Mutating an antibody Fv against TonB

The target was the energy transducer TonB from Allochromatium, possibly a single domain of it.

Target sequence: MTALQRAIARHQHYPAGARRHGQTGVATLAFVIESDGRLSQIRLAQSSGHASLDQAALQALARLGRFDPIPKSIGRSRWSLRIPIRFDLK

Starting Fv: VH: QVQLQQSGPGLVKPSGTLSLTCAVSGAPIERYDYLSWVRQSPGRGLEWIGGIFPSGRAFYSPSLKSRVTMSVDQPKNQFSLHLTSVTAADTAVYYCARQGASGHYWGQGTLVTVSS VL: DIQLTQSPSSLSVSVGDRVTITCRASQAIDNNFAWYQQKPGKAPKLLLYAASLLDSGVPSRFSGSGSGTDFTLTISSLQPEDFATYYCQHNGKTPFFGGGTKVEIK

Here is the predicted structure of the unmutated complex.
């Protein structure tokens, strides 16, 4: 999942208000990679503690939109994942 | 700055093969990018043709699946469309597109006319 | 398959007008839904994704809303550069586009 986490991070934006107020945390997203690579059923599984950071995480994953699907040799057509999205100021 | 530049013949004879190439500049095609083709007929809307990942995993429109193939040449930073057995109904402007970690980009479009 | 019906097919409007374009899906769909702008001779340009999220660099006068079967694109105050054709799209297993809405000067 390192490649997926890097791809998500390239769409991640730190909300200016959250940065100004020193807000940090980890939002955990739940989603599905469909057989054609679409990212679906995107939802917040665990809040970072800050709504603006949670929304920024959800938007990053939605903006990515697609990722190479799991290999057919694994025997699953869909893959449910949970990914932590970290917001740090250091 | 990422740009997609299309090339290929603008005129194809009926029953021939339409072949187009999309060259990516400004950044490499990344391993997990989704590379796709869309066409637009005069007086009609946009139609998705298919998409491919650099892994070789390809997905095609059901209406075109029997006649279409796509490929990726990562070393050349290019991807291609081939559509066989063309008719006048395949006359359209063809666009390539790239979606991935670097953003969403479209080529300039290539008018392909199917005519004797 | 899902069909997308845009309305209206065309609009005659003036600079400064509020413009609303609708897109109706033939059955309920998720929010994997986009809006594109296209000018003559140019490729479509992504405006919104996930029904309501602006793509990078898109002016805030553009907004999107909707769920289920009904989706809308709104331009709060039309600018001269906004005269174009607008397309909706659902990014399902087979992506489908609406028929387009031409926004032209009155």
């Amino acid at each position: 999942m390192t490649a997926l986490q890097r791809a998500i991070a390239r769409h991640q934006h730190y909300p200016a208000g959250a940065r100004r107020h020193g807000q940090t945390g980890v939002a955990t997203l739940a989603f599905v990679i469909e057989s054609d690579g679409r990212l679906s059923q995107i939802r917040l599984a665990q809040s970072s503690g800050h709504a603006s950071l949670d929304q920024a995480a959800l938007q990053a994953l939605a903006r990515l939109g697609r990722f190479d699907p799991i290999p057919k040799s694994i025997g699953r057509s869909r893959w449910s994942l949970r990914i932590p999205i970290r917001f740090d100021l250091k | 700055q990422v740009q997609l530049q299309q090339s290929g013949p603008g005129l194809v004879k009926p029953s021939g093969t339409l072949s187009l190439t999309c060259a990516v500049s400004g950044a490499p095609i990344e391993r997990y990018d989704y590379l796709s083709w869309v066409r637009q007929s005069p007086g009609r809307g946009l139609e998705w043709i298919g998409g491919i990942f650099p892994s070789g995993r390809a997905f095609y429109s059901p209406s075109l699946k029997s006649r279409v193939t796509m490929s990726v040449d990562q070393p050349k930073n290019q991807f291609s469309l081939h559509l066989t057995s063309v008719t006048a109904a395949d006359t359209a402007v063809y666009y390539c597109a790239r979606q991935g970690a670097s953003g969403h980009y479209w080529g300039q479009g290539t008018l392909v006319t199917v005519s004797s | 398959d899902i069909q997308l019906t845009q309305s209206p097919s065309s609009l005659s409007v003036s600079v400064g007008d509020r413009v609303t374009i609708t897109c109706r899906a033939s059955q309920a769909i998720d929010n994997n839904f986009a809006w594109y702008q296209q000018k003559p001779g140019k490729a479509p340009k992504l405006l919104l994704y996930a029904a309501s999220l602006l793509d990078s660099g898109v002016p805030s006068r553009f907004s999107g809303s909707g769920s289920g079967t009904d989706f809308t694109l709104t331009i709060s105050s039309l600018q001269p550069e906004d005269f174009a054709t607008y397309y909706c799209q659902h990014n399902g297993k087979t992506p489908f586009f609406g028929g387009g809405t031409k926004v032209e000067i009155k």

All structures and binding changes described here are a computational model's predictions, not observations. Numbering is sequential along each chain, and residues without a VH or VL label are the target's.

Candidate 1 was VH F53V, in CDR-H2, where the phenylalanine lay against Gly37, Phe67, Asp68 and Pro69. The variant was predicted to bind far less avidly than the working design, still the starting Fv. It could not be placed reliably on the target, probably because valine was too short to cover this loop surface.

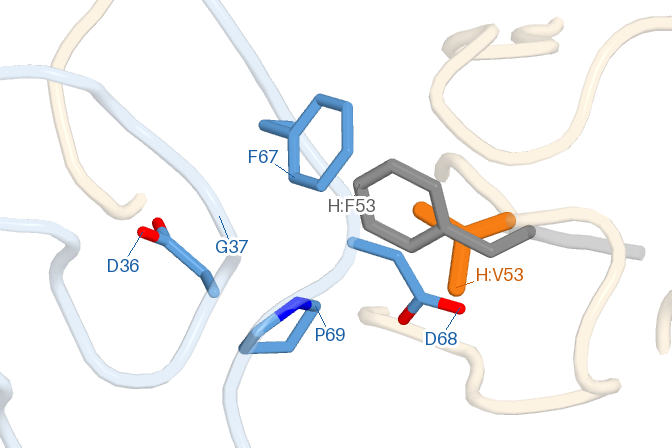
VH F53V laid onto the earlier pose near Gly37, Phe67 and Pro69, with the old side chain gray, the new one orange and target residues blue. Dashes in these pictures mark polar contacts in a single prediction; some don't hold up in repeat predictions, and the text doesn't count them.

Candidate 2, VH F53N, put a small polar amide in place of the same ring. It was expected to weaken binding severely. Again no dependable complex emerged, suggesting that the site needed a broad aromatic face.

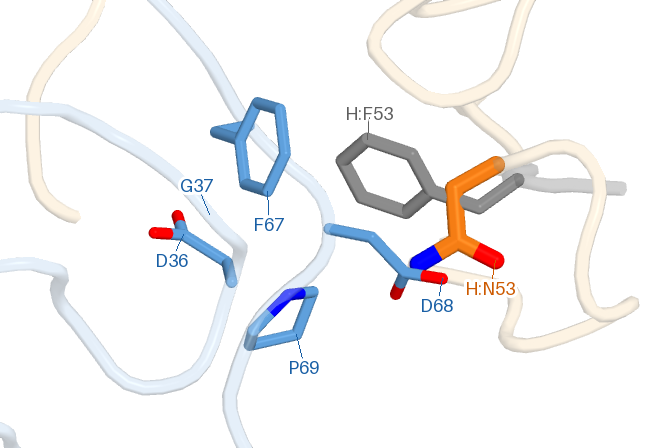
VH F53N laid onto the earlier pose beside Gly37, Phe67, Asp68 and Pro69.

Candidate 3, VH S102D, replaced a CDR-H3 serine that hydrogen-bonded to Arg10. The predicted effect on binding was about neutral, and the mutation was not kept. Despite its complementary charge, the aspartate found no lasting partner, so the serine's bond appeared dispensable.

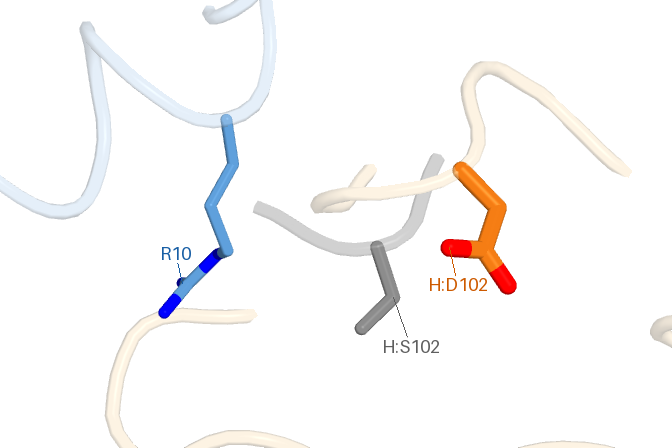
VH S102D beside Arg10.

Candidate 4 combined VH R57Y + F59E with VL Y49W + N91V. VH Arg57 had rested on Pro69, VH Phe59 on Ser35 and Asp36, and VL Tyr49 on Ala62 and Arg63, while VL Asn91 grazed Arg38. The variant was predicted to bind much less avidly. Its placement was uncertain. A glutamate beside Asp36 may have been repelled, but no single mutation could be blamed.

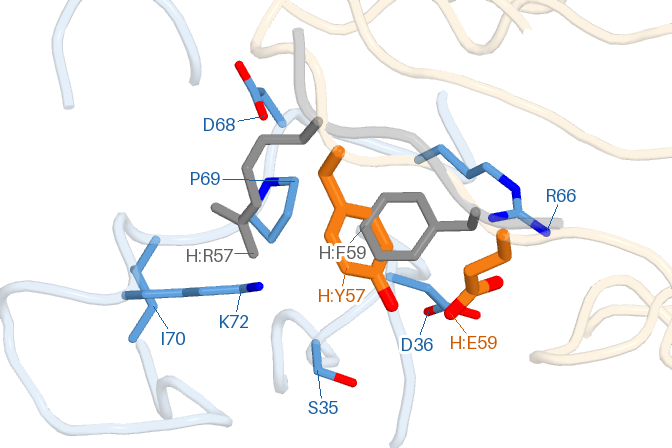
VH R57Y + F59E laid onto the earlier pose near Ser35, Asp36 and Pro69.

Candidate 5, VL G92E, added a side chain to a CDR-L3 glycine at the fringe of Asp36, Arg38 and Arg66. It was expected to weaken binding sharply. No convincing binding mode remained. Even with two arginines nearby, the loop may have needed glycine's small size or backbone freedom.

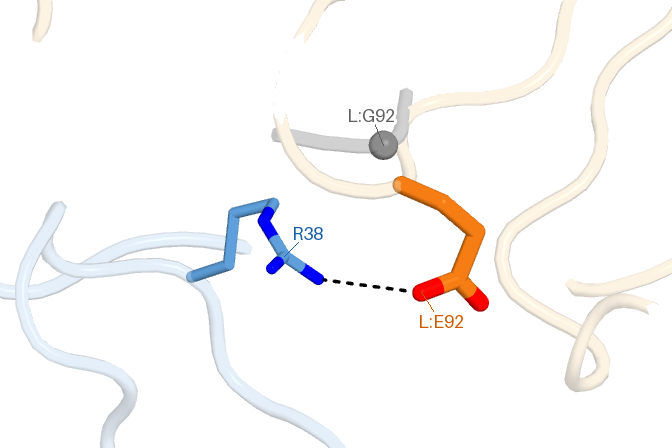
VL G92E beside Arg38.

Candidate 6 carried VH R31K + F59H + S102Y and VL P95W. VH Arg31 had brushed Asp68 and VL Pro95 had brushed Arg66, while VH Phe59 covered Ser35 and Asp36 and VH Ser102 bonded to Arg10. The computed effect on binding was negative. VH Lys31 made no regular contact and VH His59 kept only Asp36, but VH Tyr102 retained the Arg10 bond and VL Asp30 gained a salt bridge to Arg38. These mixed changes did not explain the decline.

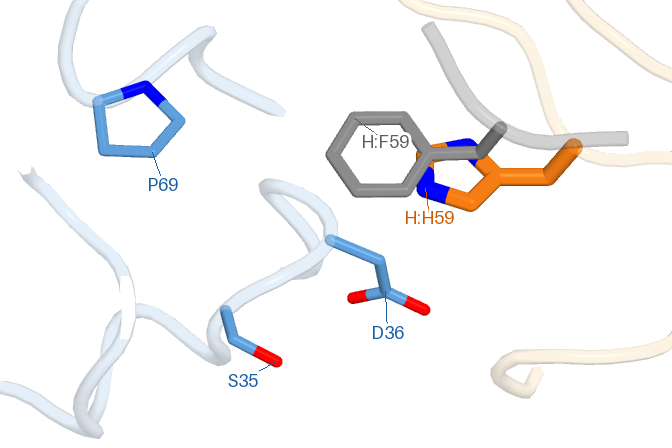
VH F59H beside Ser35, Asp36 and Pro69.

Candidate 7 paired VH H104E with VL Y49W. The histidine had bonded to the Arg63 backbone, and the framework tyrosine lay on Ala62 and Arg63. The variant was predicted to bind less avidly. The tryptophan extended to Gln59, but the glutamate engaged nothing consistently and VH Gln99 lost its bond to the Leu64 backbone. The extra packing perhaps failed to repay those lost bonds.

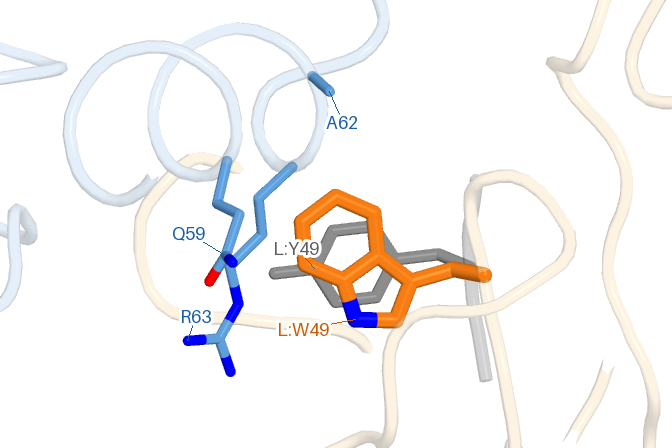
VL Y49W beside Gln59, Ala62 and Arg63.

Candidate 8, VH F59V, changed only the CDR-H2 ring over Ser35 and Asp36. It was expected to weaken binding. Valine scarcely reached Asp36, which suggested that hydrophobicity was not enough without a ring's reach.

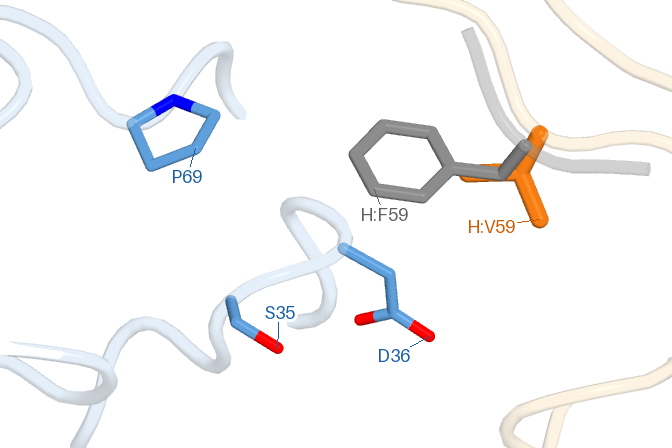
VH F59V beside Ser35, Asp36 and Pro69.

Candidate 9 was VH Y32F + A101D + S102T with VL D55N. VH Tyr32 had packed against Ala3, Phe67 and Asp68, and VH Ala101 against Ala7 and Arg10, its backbone bonding to His11. VH Ser102 bonded to Arg10, and VL Asp55 formed a salt bridge with Arg63. The predicted effect was strongly negative. With no trustworthy complex to inspect, the neutralized salt bridge and crowding at VH 101 were only plausible causes.

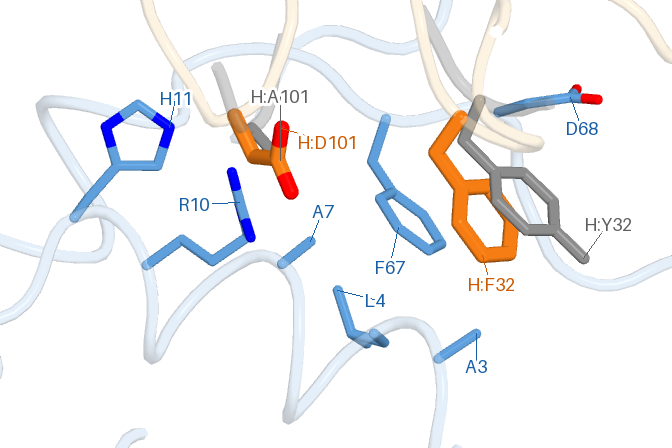
VH A101D + Y32F near Ala3, Ala7, Arg10, His11 and Phe67.

Candidate 10 was VH F59Y + G100E, altering the ring on Ser35 and Asp36 and a glycine whose backbone bonded to His11. The variant was predicted to bind about as well as the working design and was set aside. The tyrosine stayed on Asp36, while the glutamate formed a salt bridge with Arg10 and a hydrogen bond to His11. VH Ala101 left Ala7, however, so gains and losses may have cancelled.

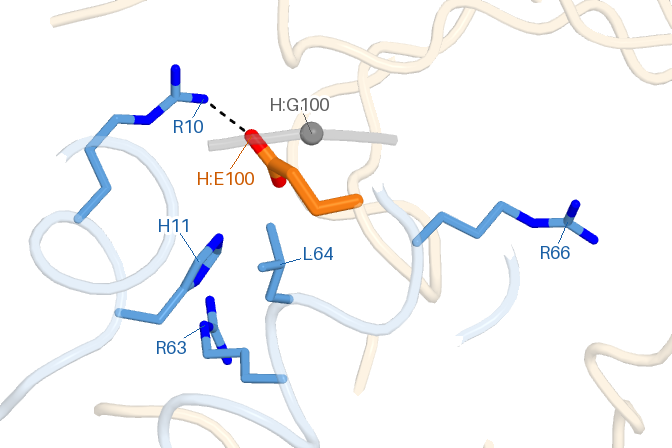
VH G100E beside Arg10 and His11.

Candidate 11 paired VH H104D with VL K93R. The histidine had bonded to the Arg63 backbone, and the CDR-L3 lysine lightly touched Asp36 and Arg38. The pair was expected to improve binding, and both mutations entered the working design. VH Phe53 gained packing on Arg66, but the aspartate only skimmed Arg63 and the new arginine sat near the like-charged Arg38. The contacts offered no clear explanation.

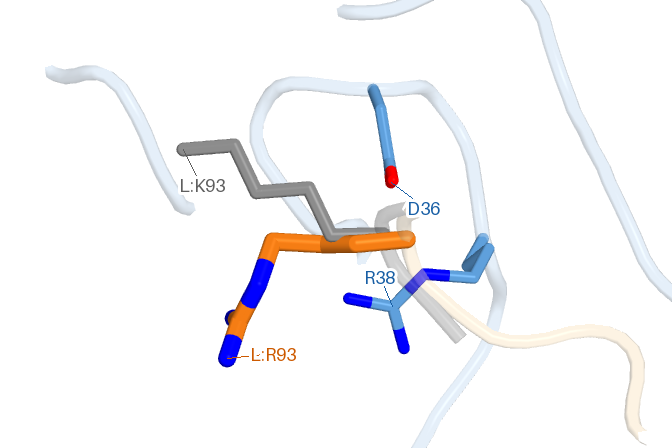
VL K93R beside Asp36 and Arg38.

Candidate 12 combined VH R31K + Y34P with VL Y49W + R93I. VH Arg31 had grazed Ala3 and Asp68, VH Tyr34 lay on Arg66, VL Tyr49 on Ala62 and Arg63, and VL Arg93 near Arg38. The modelled effect on binding was strongly negative. The Fv had no reliable placement. Proline was a reasonable suspect, since it removed a ring from Arg66 and could distort CDR-H1, but it was not tested alone.

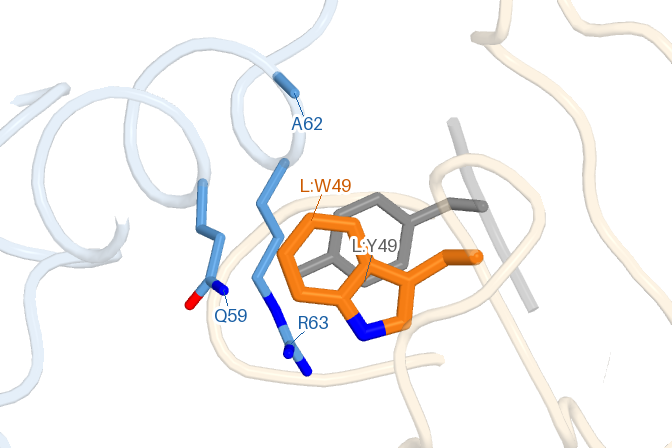
VL Y49W beside Gln59, Ala62 and Arg63.

Candidate 13, VH A101G, trimmed a CDR-H3 alanine that now packed on His11 and bonded to it through its backbone. The variant was predicted to bind more avidly and became the working design. The glycine made only slight contact with Leu64, so the benefit may have come from letting the loop settle differently.

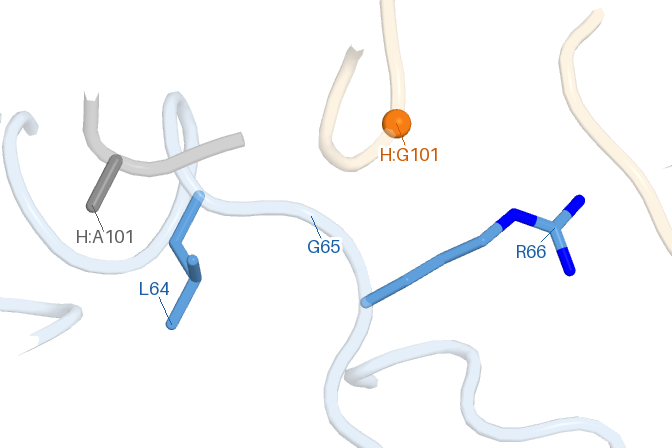
VH A101G near Leu64, Gly65 and Arg66, with the old binder laid onto the new pose.

Candidate 14 paired VH F59Y with VL N32H. The phenylalanine rested on Asp36, and the CDR-L1 asparagine had no regular partner. The pair was expected to leave binding roughly as it was and was not adopted. The tyrosine bonded to the Ser35 backbone and the histidine to the Leu39 backbone. Such bonds may do little more than replace bonds to water.

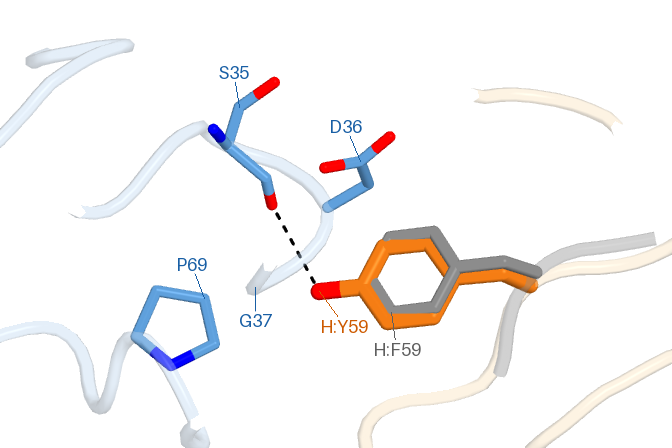
VH F59Y beside Ser35, Asp36 and Gly37.

Candidate 15 carried VH Y32K + F59N + R98E and VL G92W. VH Tyr32 now lay on Ala7, Arg10 and Phe67, and VH Phe59 on Asp36. VH Arg98 had no steady contact, and the VL Gly92 backbone bonded to Arg66. The predicted effect was severely negative. No credible complex formed in the model. Two lost rings, a lysine near Arg10 and bulk at VL 92 could each have contributed.

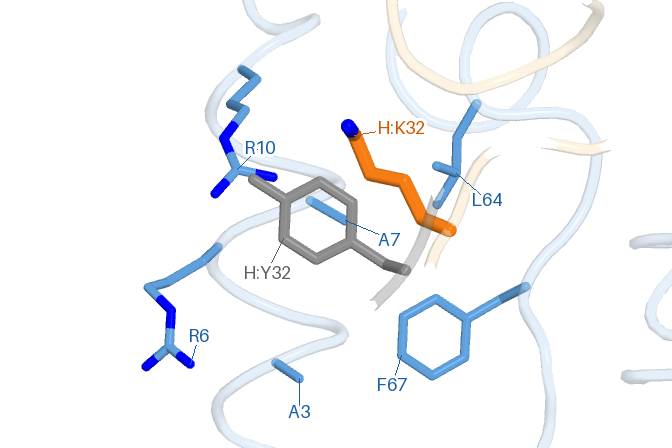
VH Y32K beside Ala7, Arg10 and Phe67.

Candidate 16 was VH R31S + F53Y. The arginine had packed on Ala3, and the phenylalanine on Gly37, Phe67 and Asp68. The variant was predicted to bind about as well as the working design, which stayed unchanged. The serine just reached Asp68 and Ile70, while the tyrosine kept Phe67 and Asp68 and bonded to the Asp36 backbone. Unlike valine and asparagine, it preserved the ring, which probably explained the tolerance.

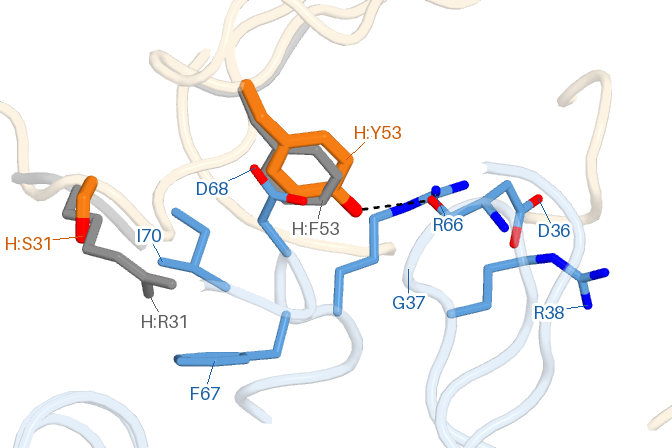
VH F53Y + R31S near Asp36, Phe67, Asp68 and Ile70.

Candidate 17 paired VH D104V with VL N91Y. The aspartate lay at the edge of Arg63, and the asparagine now hydrogen-bonded to Arg66. The pair was expected to weaken binding greatly. The valine held no contact, and the tyrosine merely brushed Arg38 and Arg66. Removing polar partners from two arginines presumably outweighed the bonds CDR-H3 regained to Leu64 and His11.

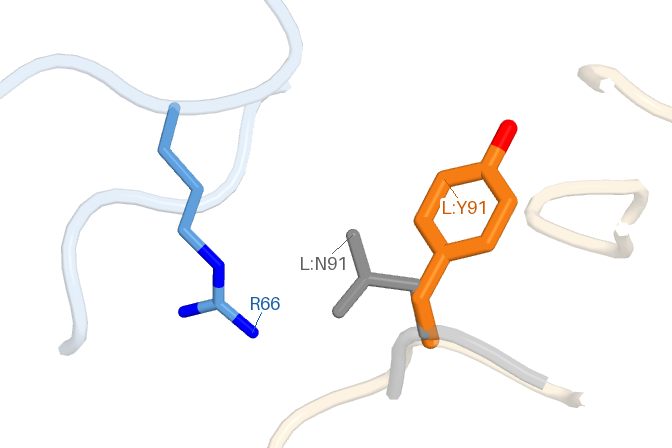
VL N91Y beside Arg66.

Candidate 18 combined VH F53Y + G103F with VL N32H + D55E. VH Phe53 had covered Gly37, Phe67 and Asp68, and VH Gly103 grazed Arg63. VL Asn32 lacked a steady partner, and VL Asp55 formed a salt bridge with Arg63. The predicted effect was positive, and all four were kept. VH Tyr53 and VL His32 bonded to the backbones of Asp36 and Leu39, while VH Phe103 made no lasting contact. VL Glu55 kept the salt bridge, and Arg63 gained another from VH Asp104 and a backbone bond from VH Gly101. This closer hold on Arg63 may have offset the lost bonds of VH Ser55 to Asp68 and VL Asn91 to Arg66, though no mutation could be credited individually.

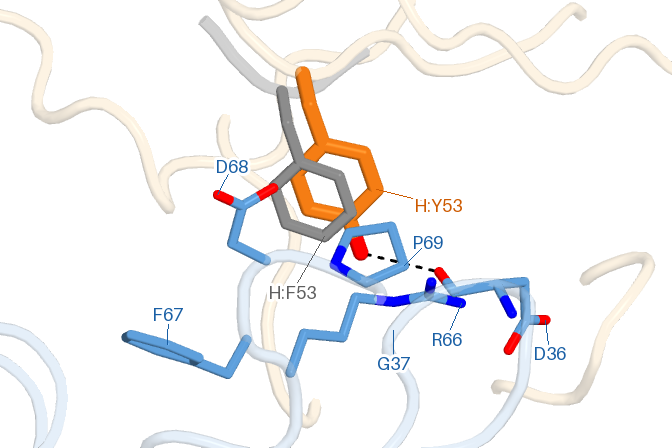
VH F53Y beside Asp36, Asp68 and Pro69.

Candidate 18 was the best design overall, predicted to bind far better than the starting Fv and modelled with a confident interface. It carried VH F53Y + A101G + G103F + H104D and VL N32H + D55E + K93R.

Final Fv: VH: QVQLQQSGPGLVKPSGTLSLTCAVSGAPIERYDYLSWVRQSPGRGLEWIGGIYPSGRAFYSPSLKSRVTMSVDQPKNQFSLHLTSVTAADTAVYYCARQGGSFDYWGQGTLVTVSS VL: DIQLTQSPSSLSVSVGDRVTITCRASQAIDNHFAWYQQKPGKAPKLLLYAASLLESGVPSRFSGSGSGTDFTLTISSLQPEDFATYYCQHNGRTPFFGGGTKVEIK

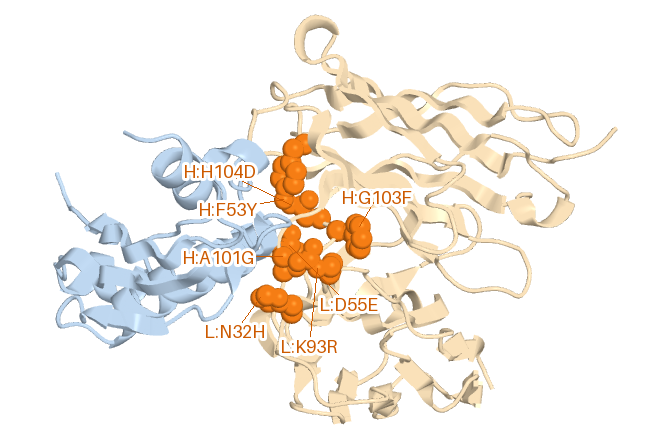
The whole final complex, with the target pale blue, the binder pale orange and side chains that differ from the start as orange spheres.

The predictions favored aromatic rings on this target's loops, most clearly phenylalanine or tyrosine at VH 53, against Asp68 and Pro69, and at VH 59, against Asp36. The best design also retained VH Tyr32 on Ala7, Arg10 and Phe67, VH Tyr34 on Arg66, and VL Tyr49 on Ala62 and Arg63. It met Arg63 with acids at VH 104 and VL 55, and Arg10 with VH Asp33. Glycine was preferred at VH 101, where the backbone ultimately bonded to Arg63 and Leu64, and at VL 92.

The predictions argued against small side chains at VH 53 or VH 59 and, less certainly because other mutations came along, against tryptophan at VL 49 or removing the acids around Arg63. Simply placing an acid near an arginine, or adding a hydrogen bond, did not reliably improve predicted binding.